The target was a bacterial DOG1 domain-containing protein.

Target sequence: MDGAVVERLRALHPETTASLLATEAEAAASTDPSILQLCHHRLAHMLGGEVSSPATAVDPAKLAALDSWWDSPLFTDAERAHLAFTEQYVLSVGSISDADVDKLLEFGSPRQVYDFVNALFVMDQVQRLEMVARVVL

Starting binder sequence: MTPEEAKKELKELIEKRNKEAQIFQDKVEAVLEIKESATFESEEEKEEFLELIAMGVLEGYAEALKKNIKEGREKFEKLKKES

Modelled complex:
């Protein structure tokens, strides 16, 4: 989350802000950081925003190719599966199918898939909160 | 846990998150409508009101996120022990 937004939120509600940051960090630490960062960047772009934090775990060439990831040879099958899931999650979470989940299960245990989906949810919601805070606060 | 149990738990998580995201989005849209259309006596009054509403939305949202992380982890640990 952007540092200026964090400081404004901390000034208004220090305990809630601390809890939010701890939750974000816990969720992010539960899953593969490179896949999560790719999916976070794709999600932010689809929402019309940008990721505020530095991309420390992702090849800059992959970030540059992310707008057309489906046509790029840079991405592994695992990365492609998680990116496809992320797009479906953003477009219509209610339309996520058994096949969408099965595809993720090709690359991880049920626990790992659960942790990724939970981390993706937290990233989505933190991204939306940041975008709203920039407008309202 | 079996693959079927995992898919069921993931779909329940996704559906719960979608409902919470919609509630949050509805609150955000209400705040933006007030910002766009409500009448205030001053910019200071407007800023104070918007900050109060934003704080309430943020607090409720952060608590929902923390609760959902905890509940999801506890449910998964319970299913793991049963398998």
């Amino acid at each position: 989350m952007d540092g200026a937004v964090v400081e404004r939120l901390r000034a208004l509600h220090p305990e809630t802000t601390a809890s939010l940051l701890a939750t974000e960090a816990e969720a992010a630490a539960s899953t593969d950081p490179s896949i999560l960062q790719l999916c976070h960047h794709r999600l932010a772009h689809m929402l019309g925003g940008e990721v505020s934090s530095p991309a420390t775990a992702v090849d800059p060439a992959k970030l540059a190719a992310l707008d057309s990831w489906w046509d790029s040879p840079l991405f592994t099958d695992a990365e492609r599966a998680h990116l496809a899931f992320t797009e479906q999650y953003v477009l219509s979470v209610g339309s996520i199918s058994d096949a969408d989940v099965d595809k993720l299960l090709e690359f991880g245990s049920p626990r790992q898939v659960y942790d990724f989906v939970n981390a993706l949810f937290v990233m989505d919601q933190v991204q939306r909160l940041e975008m709203v805070a920039r407008v309202v606060l | 846990m079996t693959p079927e149990e995992a898919k069921k738990e993931l779909k329940e998580l996704i559906e719960k998150r979608n409902k919470e995201a919609q509630i949050f989005q509805d609150k955000v849209e209400a705040v933006l409508e007030i910002k766009e259309s409500a009448t205030f006596e001053s910019e200071e009054e407007k800023e104070e009101f918007l900050e109060l509403i934003a704080m309430g939305v943020l607090e409720g949202y952060a608590e929902a996120l923390k609760k959902n992380i905890k509940e999801g982890r506890e449910k998964f640990e319970k299913l793991k022990k049963e398998s």

All structures and effects described here were computed, so each outcome reflects a prediction rather than an assay.

The first variant was E20R/L58P. In the starting binder, which served as the template, E20 grazed target F121, while L58 on the second helix rested against target L9 and L129. When introduced into this binder, the pair was predicted to impair binding severely. The variant could not be placed reliably on the target. Proline lacks the backbone NH that a helix needs, making L58P the likelier cause, though it was not tested alone.

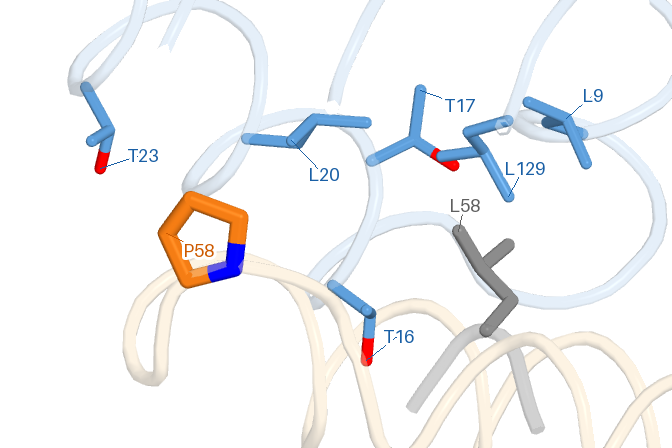
L58P laid onto the template's pose near target L9, T16, L20 and L129, with the old side chain gray, the new one orange and target residues blue. Each close-up shows one of several predicted models, with close polar atoms joined by dashes; the text goes by what most predictions agree on, which may be fewer bonds.

In L50Y/K80E, the original L50 only brushed target V136, and K80 lay near the like-charged target R111. What these mutations produced was essentially unaltered predicted binding. Y50 leaned on V136 and E80 formed a salt bridge with R111, but binder E77 lost its own bridge to that arginine, so one ion pair may simply have replaced another.

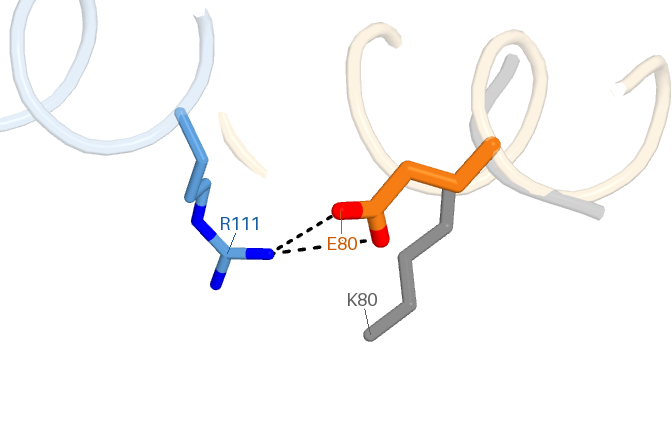
K80E beside target R111.

Next came K35Y/A54M/N68E. K35 had hydrogen-bonded to the backbone of target V135, A54 had touched target V136, and N68 had no consistent partner. As a result of these mutations, much predicted affinity was gained, and the variant became the template. The binder shifted its pose. Y35 kept the backbone bond and lay against V135 and V136, M54 reached target V132 and A133, and E68 grazed target Y114. Larger nonpolar surfaces probably covered the target's hydrophobic C-terminal end better, though no single mutation could be credited.

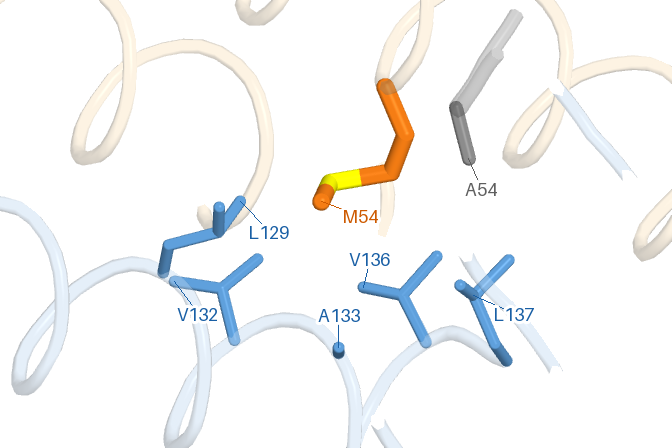
A54M among target L129, V132, A133, V136 and L137.

I14M/Q25H/R73Q followed. I14 had contacted target V101 and V117, Q25 had met target D124 and R128, and R73 had bonded to target S30 and D115 while lying near R111. When introduced, the mutations had no appreciable effect on modelled binding. M14 added target F85, H25 added target Y89 and V93, and Q73 traded the D115 salt bridge for a hydrogen bond. Binder V28 and M54 both lost target V132, so gains and losses may have cancelled.

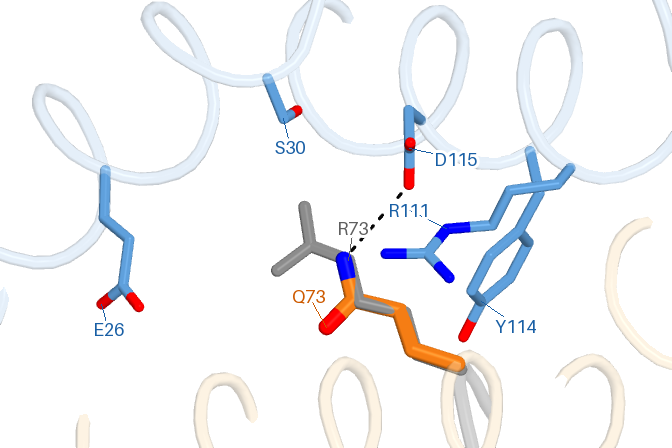
R73Q near target E26, S30, R111, Y114 and D115.

L10V/I14W changed neighbors on the first helix. L10 had nestled among target V101, L105, P110, V113 and Y114, and I14 against V101 and V117. What the pair produced was far weaker predicted binding. The pose moved, with V10 taking over the former partners of I14 and W14 lying by target Y89 and G94 to I96. Tryptophan was plausibly too bulky for the isoleucine's place and pushed the helix out of register.

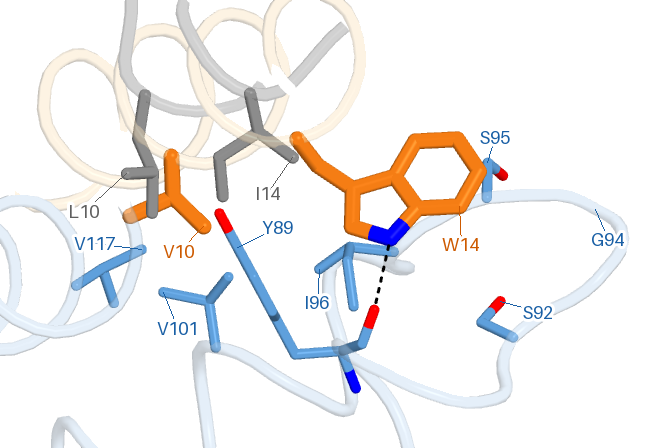
L10V/I14W near target Y89, I96, V101 and V117, with the old binder laid onto the new pose.

L10F/I14P/L50V altered the same two residues, along with L50, which now rested on target V136. As a result, a great deal of predicted affinity was lost. No dependable binding arrangement emerged. A proline inside the first helix was the most likely problem, although phenylalanine might also have crowded the site around position 10.

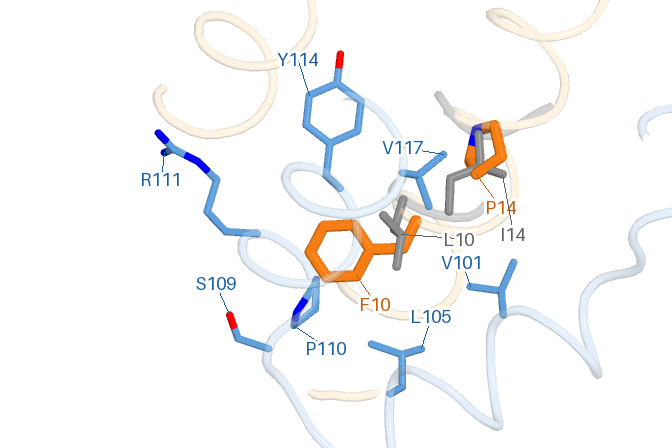
L10F/I14P laid onto the template's pose near target V101, L105, P110, Y114 and V117.

In A6Y/K11R/E51D, the old A6 touched target P110, K11 lay along target D98 and V101 with a salt bridge to D102, and E51 touched target L12. When introduced, the trio was predicted to impair binding greatly. Y6 stayed on P110, R11 paired with D98, and D51 kept L12 while pairing with target R8. Binder residues 21, 22 and 25 lost contacts, but these changes did not clearly explain so large a drop.

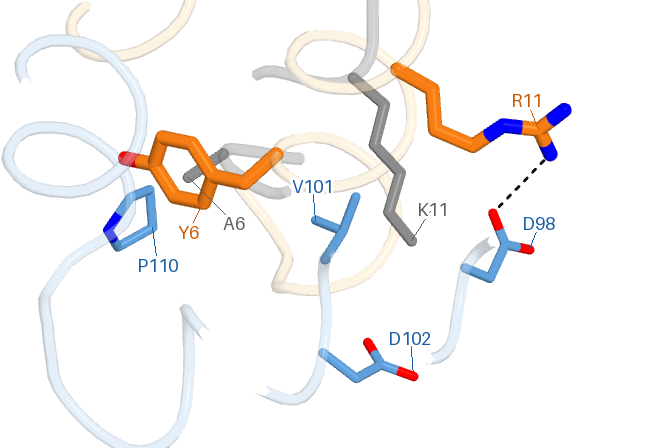
K11R and A6Y near target D98, V101, D102 and P110.

The next variant was R17Q/G72S. R17 had hydrogen-bonded to target Y114 and N118 and lain against F121, while G72 had scarcely reached Y114. What the pair produced was tighter predicted binding, and it was carried into the template. Q17 kept N118 and F121 and bonded to target Y89, and S72 settled against Y114. A neutral amide may suit this uncharged patch better than arginine, while serine offers a little more surface and helix stability than glycine.

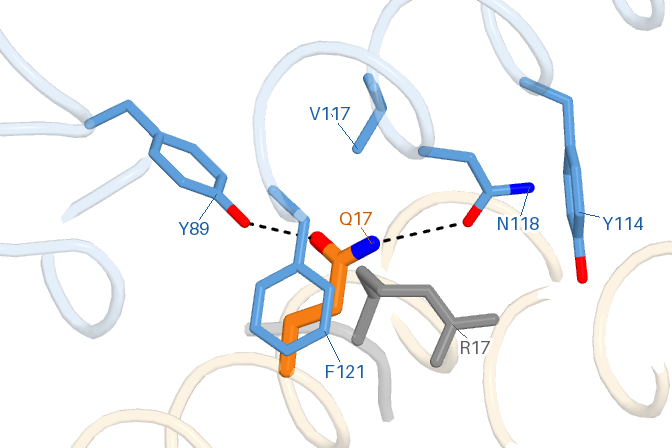
R17Q among target Y89, Y114, V117, N118 and F121.

K7R/L58F/S72E came next. K7 had formed salt bridges with target D98 and D102, L58 had contacted target L9 and T16, and S72 had met Y114. As a result of the mutations, predicted affinity fell steeply. R7 kept a bridge only to D102, F58 spread onto target T17, L20 and L129, and E72 came close to target D115. Repulsion between those acids and crowding by the phenyl ring were both plausible causes.

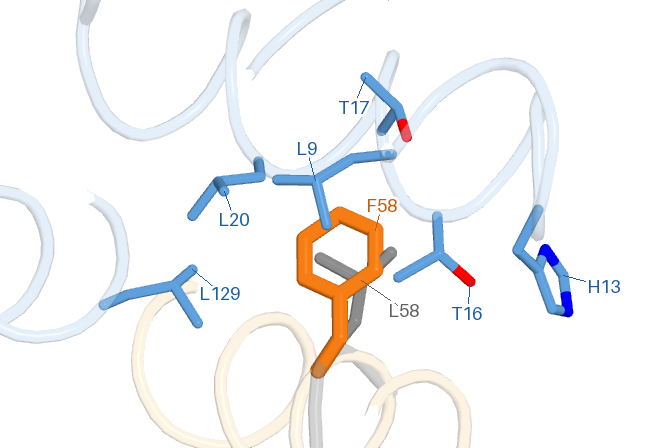
L58F among target L9, H13, T16, T17, L20 and L129.

In A6Y/K11V/F76W, the template's A6 touched target P110, K11 paired with target D98, and F76 covered target P110, R111 and Y114. When introduced, these mutations left modelled binding about the same. Y6 and W76 retained the old partners, whereas V11 hardly reached D98. The salt bridge at position 11 therefore seemed dispensable, and A6Y alone looked unlikely to explain the earlier drop with A6Y/K11R/E51D.

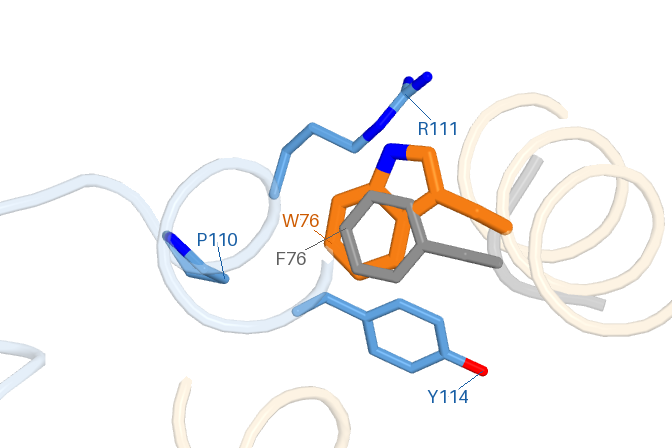
F76W against target P110, R111 and Y114.

Q17R/M54G/E77K replaced a glutamine bonded to target Y89 and N118, a methionine lying on target A133, V136 and L137, and a glutamate paired with target R111. What it produced was much weaker predicted binding. R17 lost the Y89 bond, and neither G54 nor K77 held a lasting contact. Each change could have contributed, with glycine probably both uncovering the hydrophobic patch and loosening the helix.

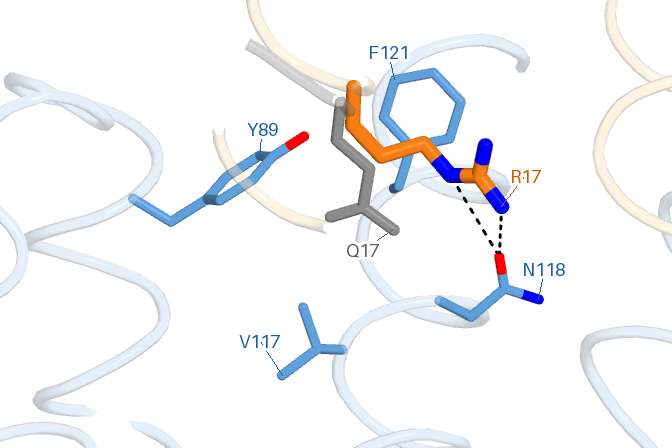
Q17R near target Y89, V117, N118 and F121.

In E51K/M54I/E68N, the original E51 bridged to target R8 and touched L12, M54 lay on target A133, V136 and L137, and E68 met target F121. As a result of these changes, predicted affinity dropped sharply. K51 lost the salt bridge, I54 no longer reached A133, and N68 kept F121. A positive charge facing R8 and a shorter, branched side chain at 54 were the likeliest liabilities, though their shares could not be separated.

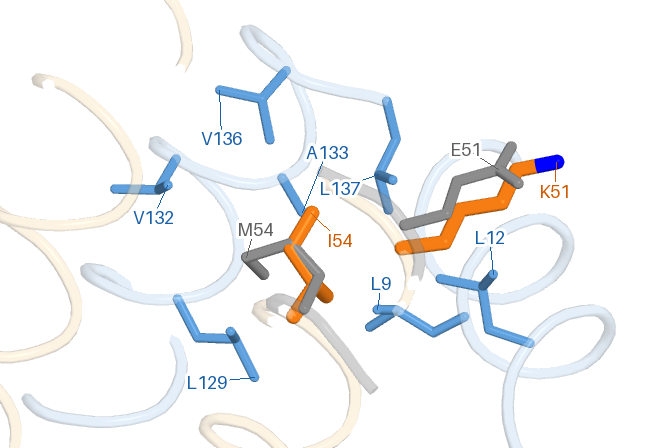
M54I and E51K near target L9, L12, A133, V136 and L137.

A21L/S72D/F76W followed. A21 had skimmed target F121 and Q125, S72 had touched target Y114, and F76 had covered target P110, R111 and Y114. When introduced, the set was predicted to impair binding. L21 engaged target Y89, F121 and Q125, D72 stayed on Y114, and W76 lost R111, while binder L13 and I69 both left target N118. Since F76W had been tolerated before, suspicion fell on L21 or on another acid at 72, near target D115.

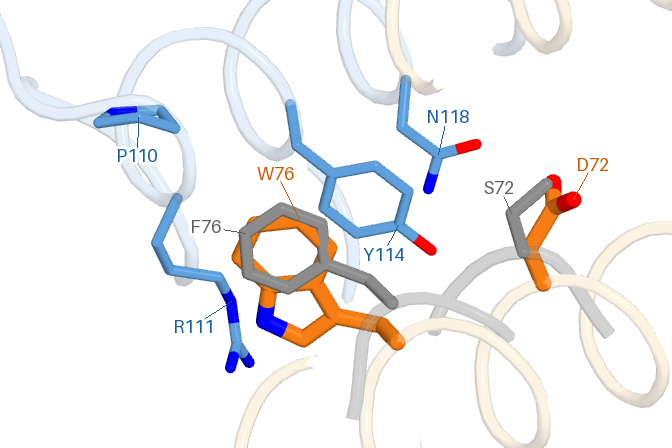
F76W and S72D near target P110, R111, Y114 and N118.

In E15D/I69L/K80E, neither E15 nor K80 had a stable partner, and I69 contacted target N118 and V122. What the mutations produced was tighter predicted binding, and this variant became the template. D15 remained unengaged, L69 kept N118 and reached target E26 and A27, and E80 formed a salt bridge with target R111. Because K80E had brought no evident gain in an earlier combination, the leucine's fit may have mattered more, though the background had changed.

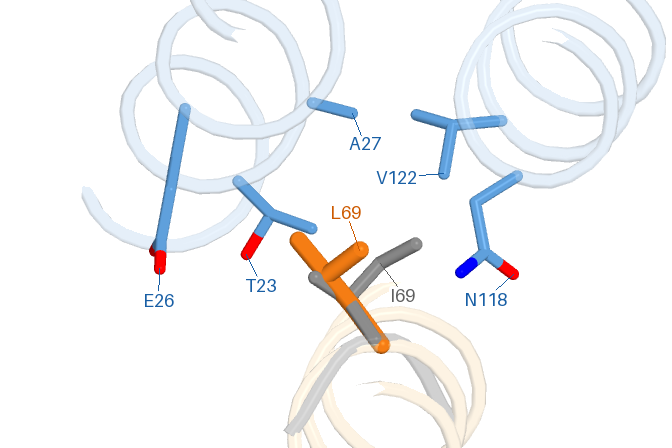
I69L among target T23, E26, A27, N118 and V122.

L32M/L69N replaced leucines that lay against target V132 and V135 and against target E26, A27 and N118, respectively. As a result, predicted affinity was lost. M32 kept only V135, while N69 touched target T23 and hydrogen-bonded to E26 and N118. Binder L13 and Q17 also lost N118. The new polar bonds apparently did not repay the lost nonpolar contact.

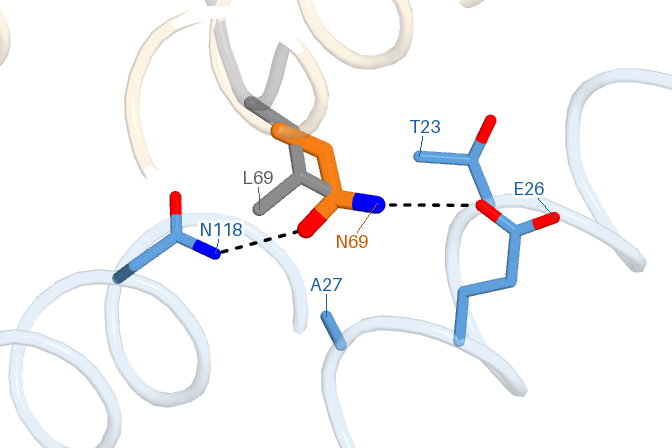
L69N near target T23, E26, A27 and N118.

In L10V/L58I/E80D, the old L10 contacted target V101, L105, V113 and Y114, L58 met target L9, H13 and T16, and E80 paired with target R111. When introduced, these conservative mutations had little effect on predicted binding. V10 kept only V101, I58 touched L9 and target L129, and D80 preserved the bridge. This tolerance of valine pointed to the tryptophan as the main problem in L10V/I14W.

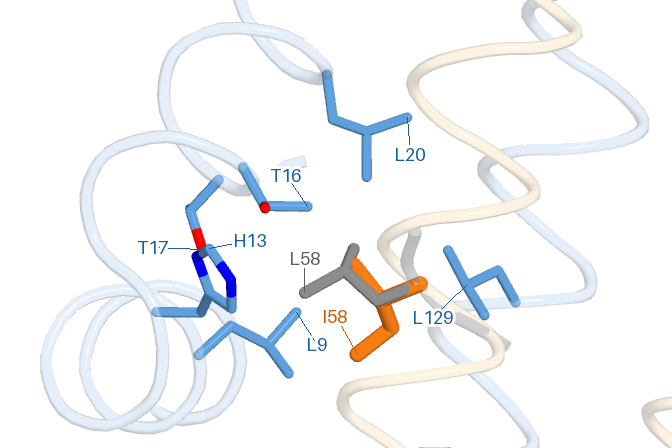
L58I among target L9, H13, T16, L20 and L129.

In F24K/L69F/F76Y, the template's F24 rested on target Q125, L69 on target E26, A27 and N118, and F76 on target P110, R111 and Y114. What the variant produced was nearly unaltered predicted binding. K24 hydrogen-bonded to Q125, F69 added target V122, and Y76 lost P110 but bonded to the R111 backbone. These positions seemed to accept replacements that preserved their main contacts.

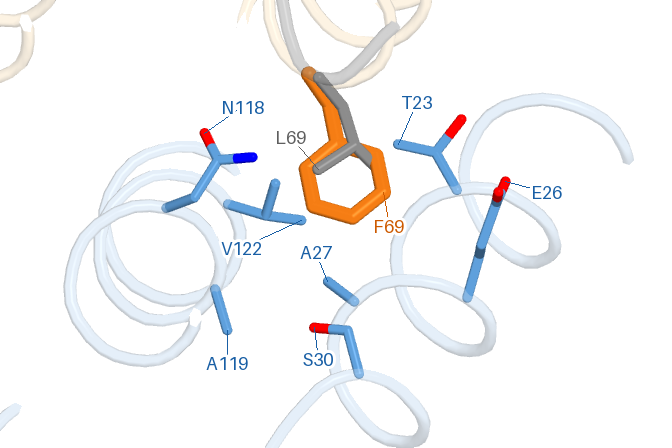
L69F among target T23, E26, A27, N118 and V122.

The best design was thus the template carrying E15D/R17Q/K35Y/A54M/N68E/I69L/G72S/K80E. It was predicted to bind far better than the starting binder, with a confidently modelled interface.

Final sequence: MTPEEAKKELKELIDKQNKEAQIFQDKVEAVLEIYESATFESEEEKEEFLELIMMGVLEGYAEALKKELKESREKFEKLEKES

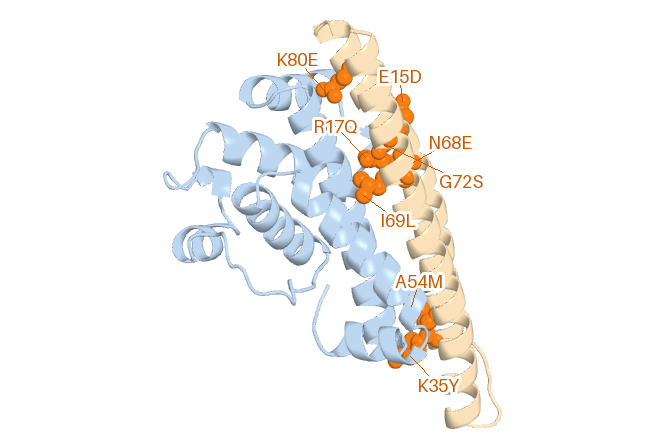
The final complex, with the target pale blue, the binder pale orange and side chains that differ from the start shown as orange spheres.

Overall, the predictions favored two unbroken helices presenting well-fitted nonpolar side chains. Binder positions 10 and 14 suited aliphatic residues or methionine against target V101, V117 and their neighbors, and position 58 suited leucine or isoleucine near target L9. The target's hydrophobic end, from V132 to L137, was best covered by binder Y35 and M54 together with V28, V31 and L32. Position 69 favored leucine or phenylalanine beside target A27 and N118, and position 76 accepted any of the tested aromatics over target R111 and Y114.

Among polar residues, the predictions favored glutamine at binder position 17, bonding to target Y89 and N118, and a small, neutral serine at 72. The best design also matched charges, with binder K7 facing target D102, E51 facing target R8 and E80 facing target R111. The features to avoid, inferred from combined mutations, were proline in either helix, tryptophan at 14, a shorter side chain at 54, an acid at 72 and a positive charge at 51, and possibly phenylalanine at 58 or asparagine at 69. Extra contacts did not by themselves improve predicted binding, since they often came with losses elsewhere.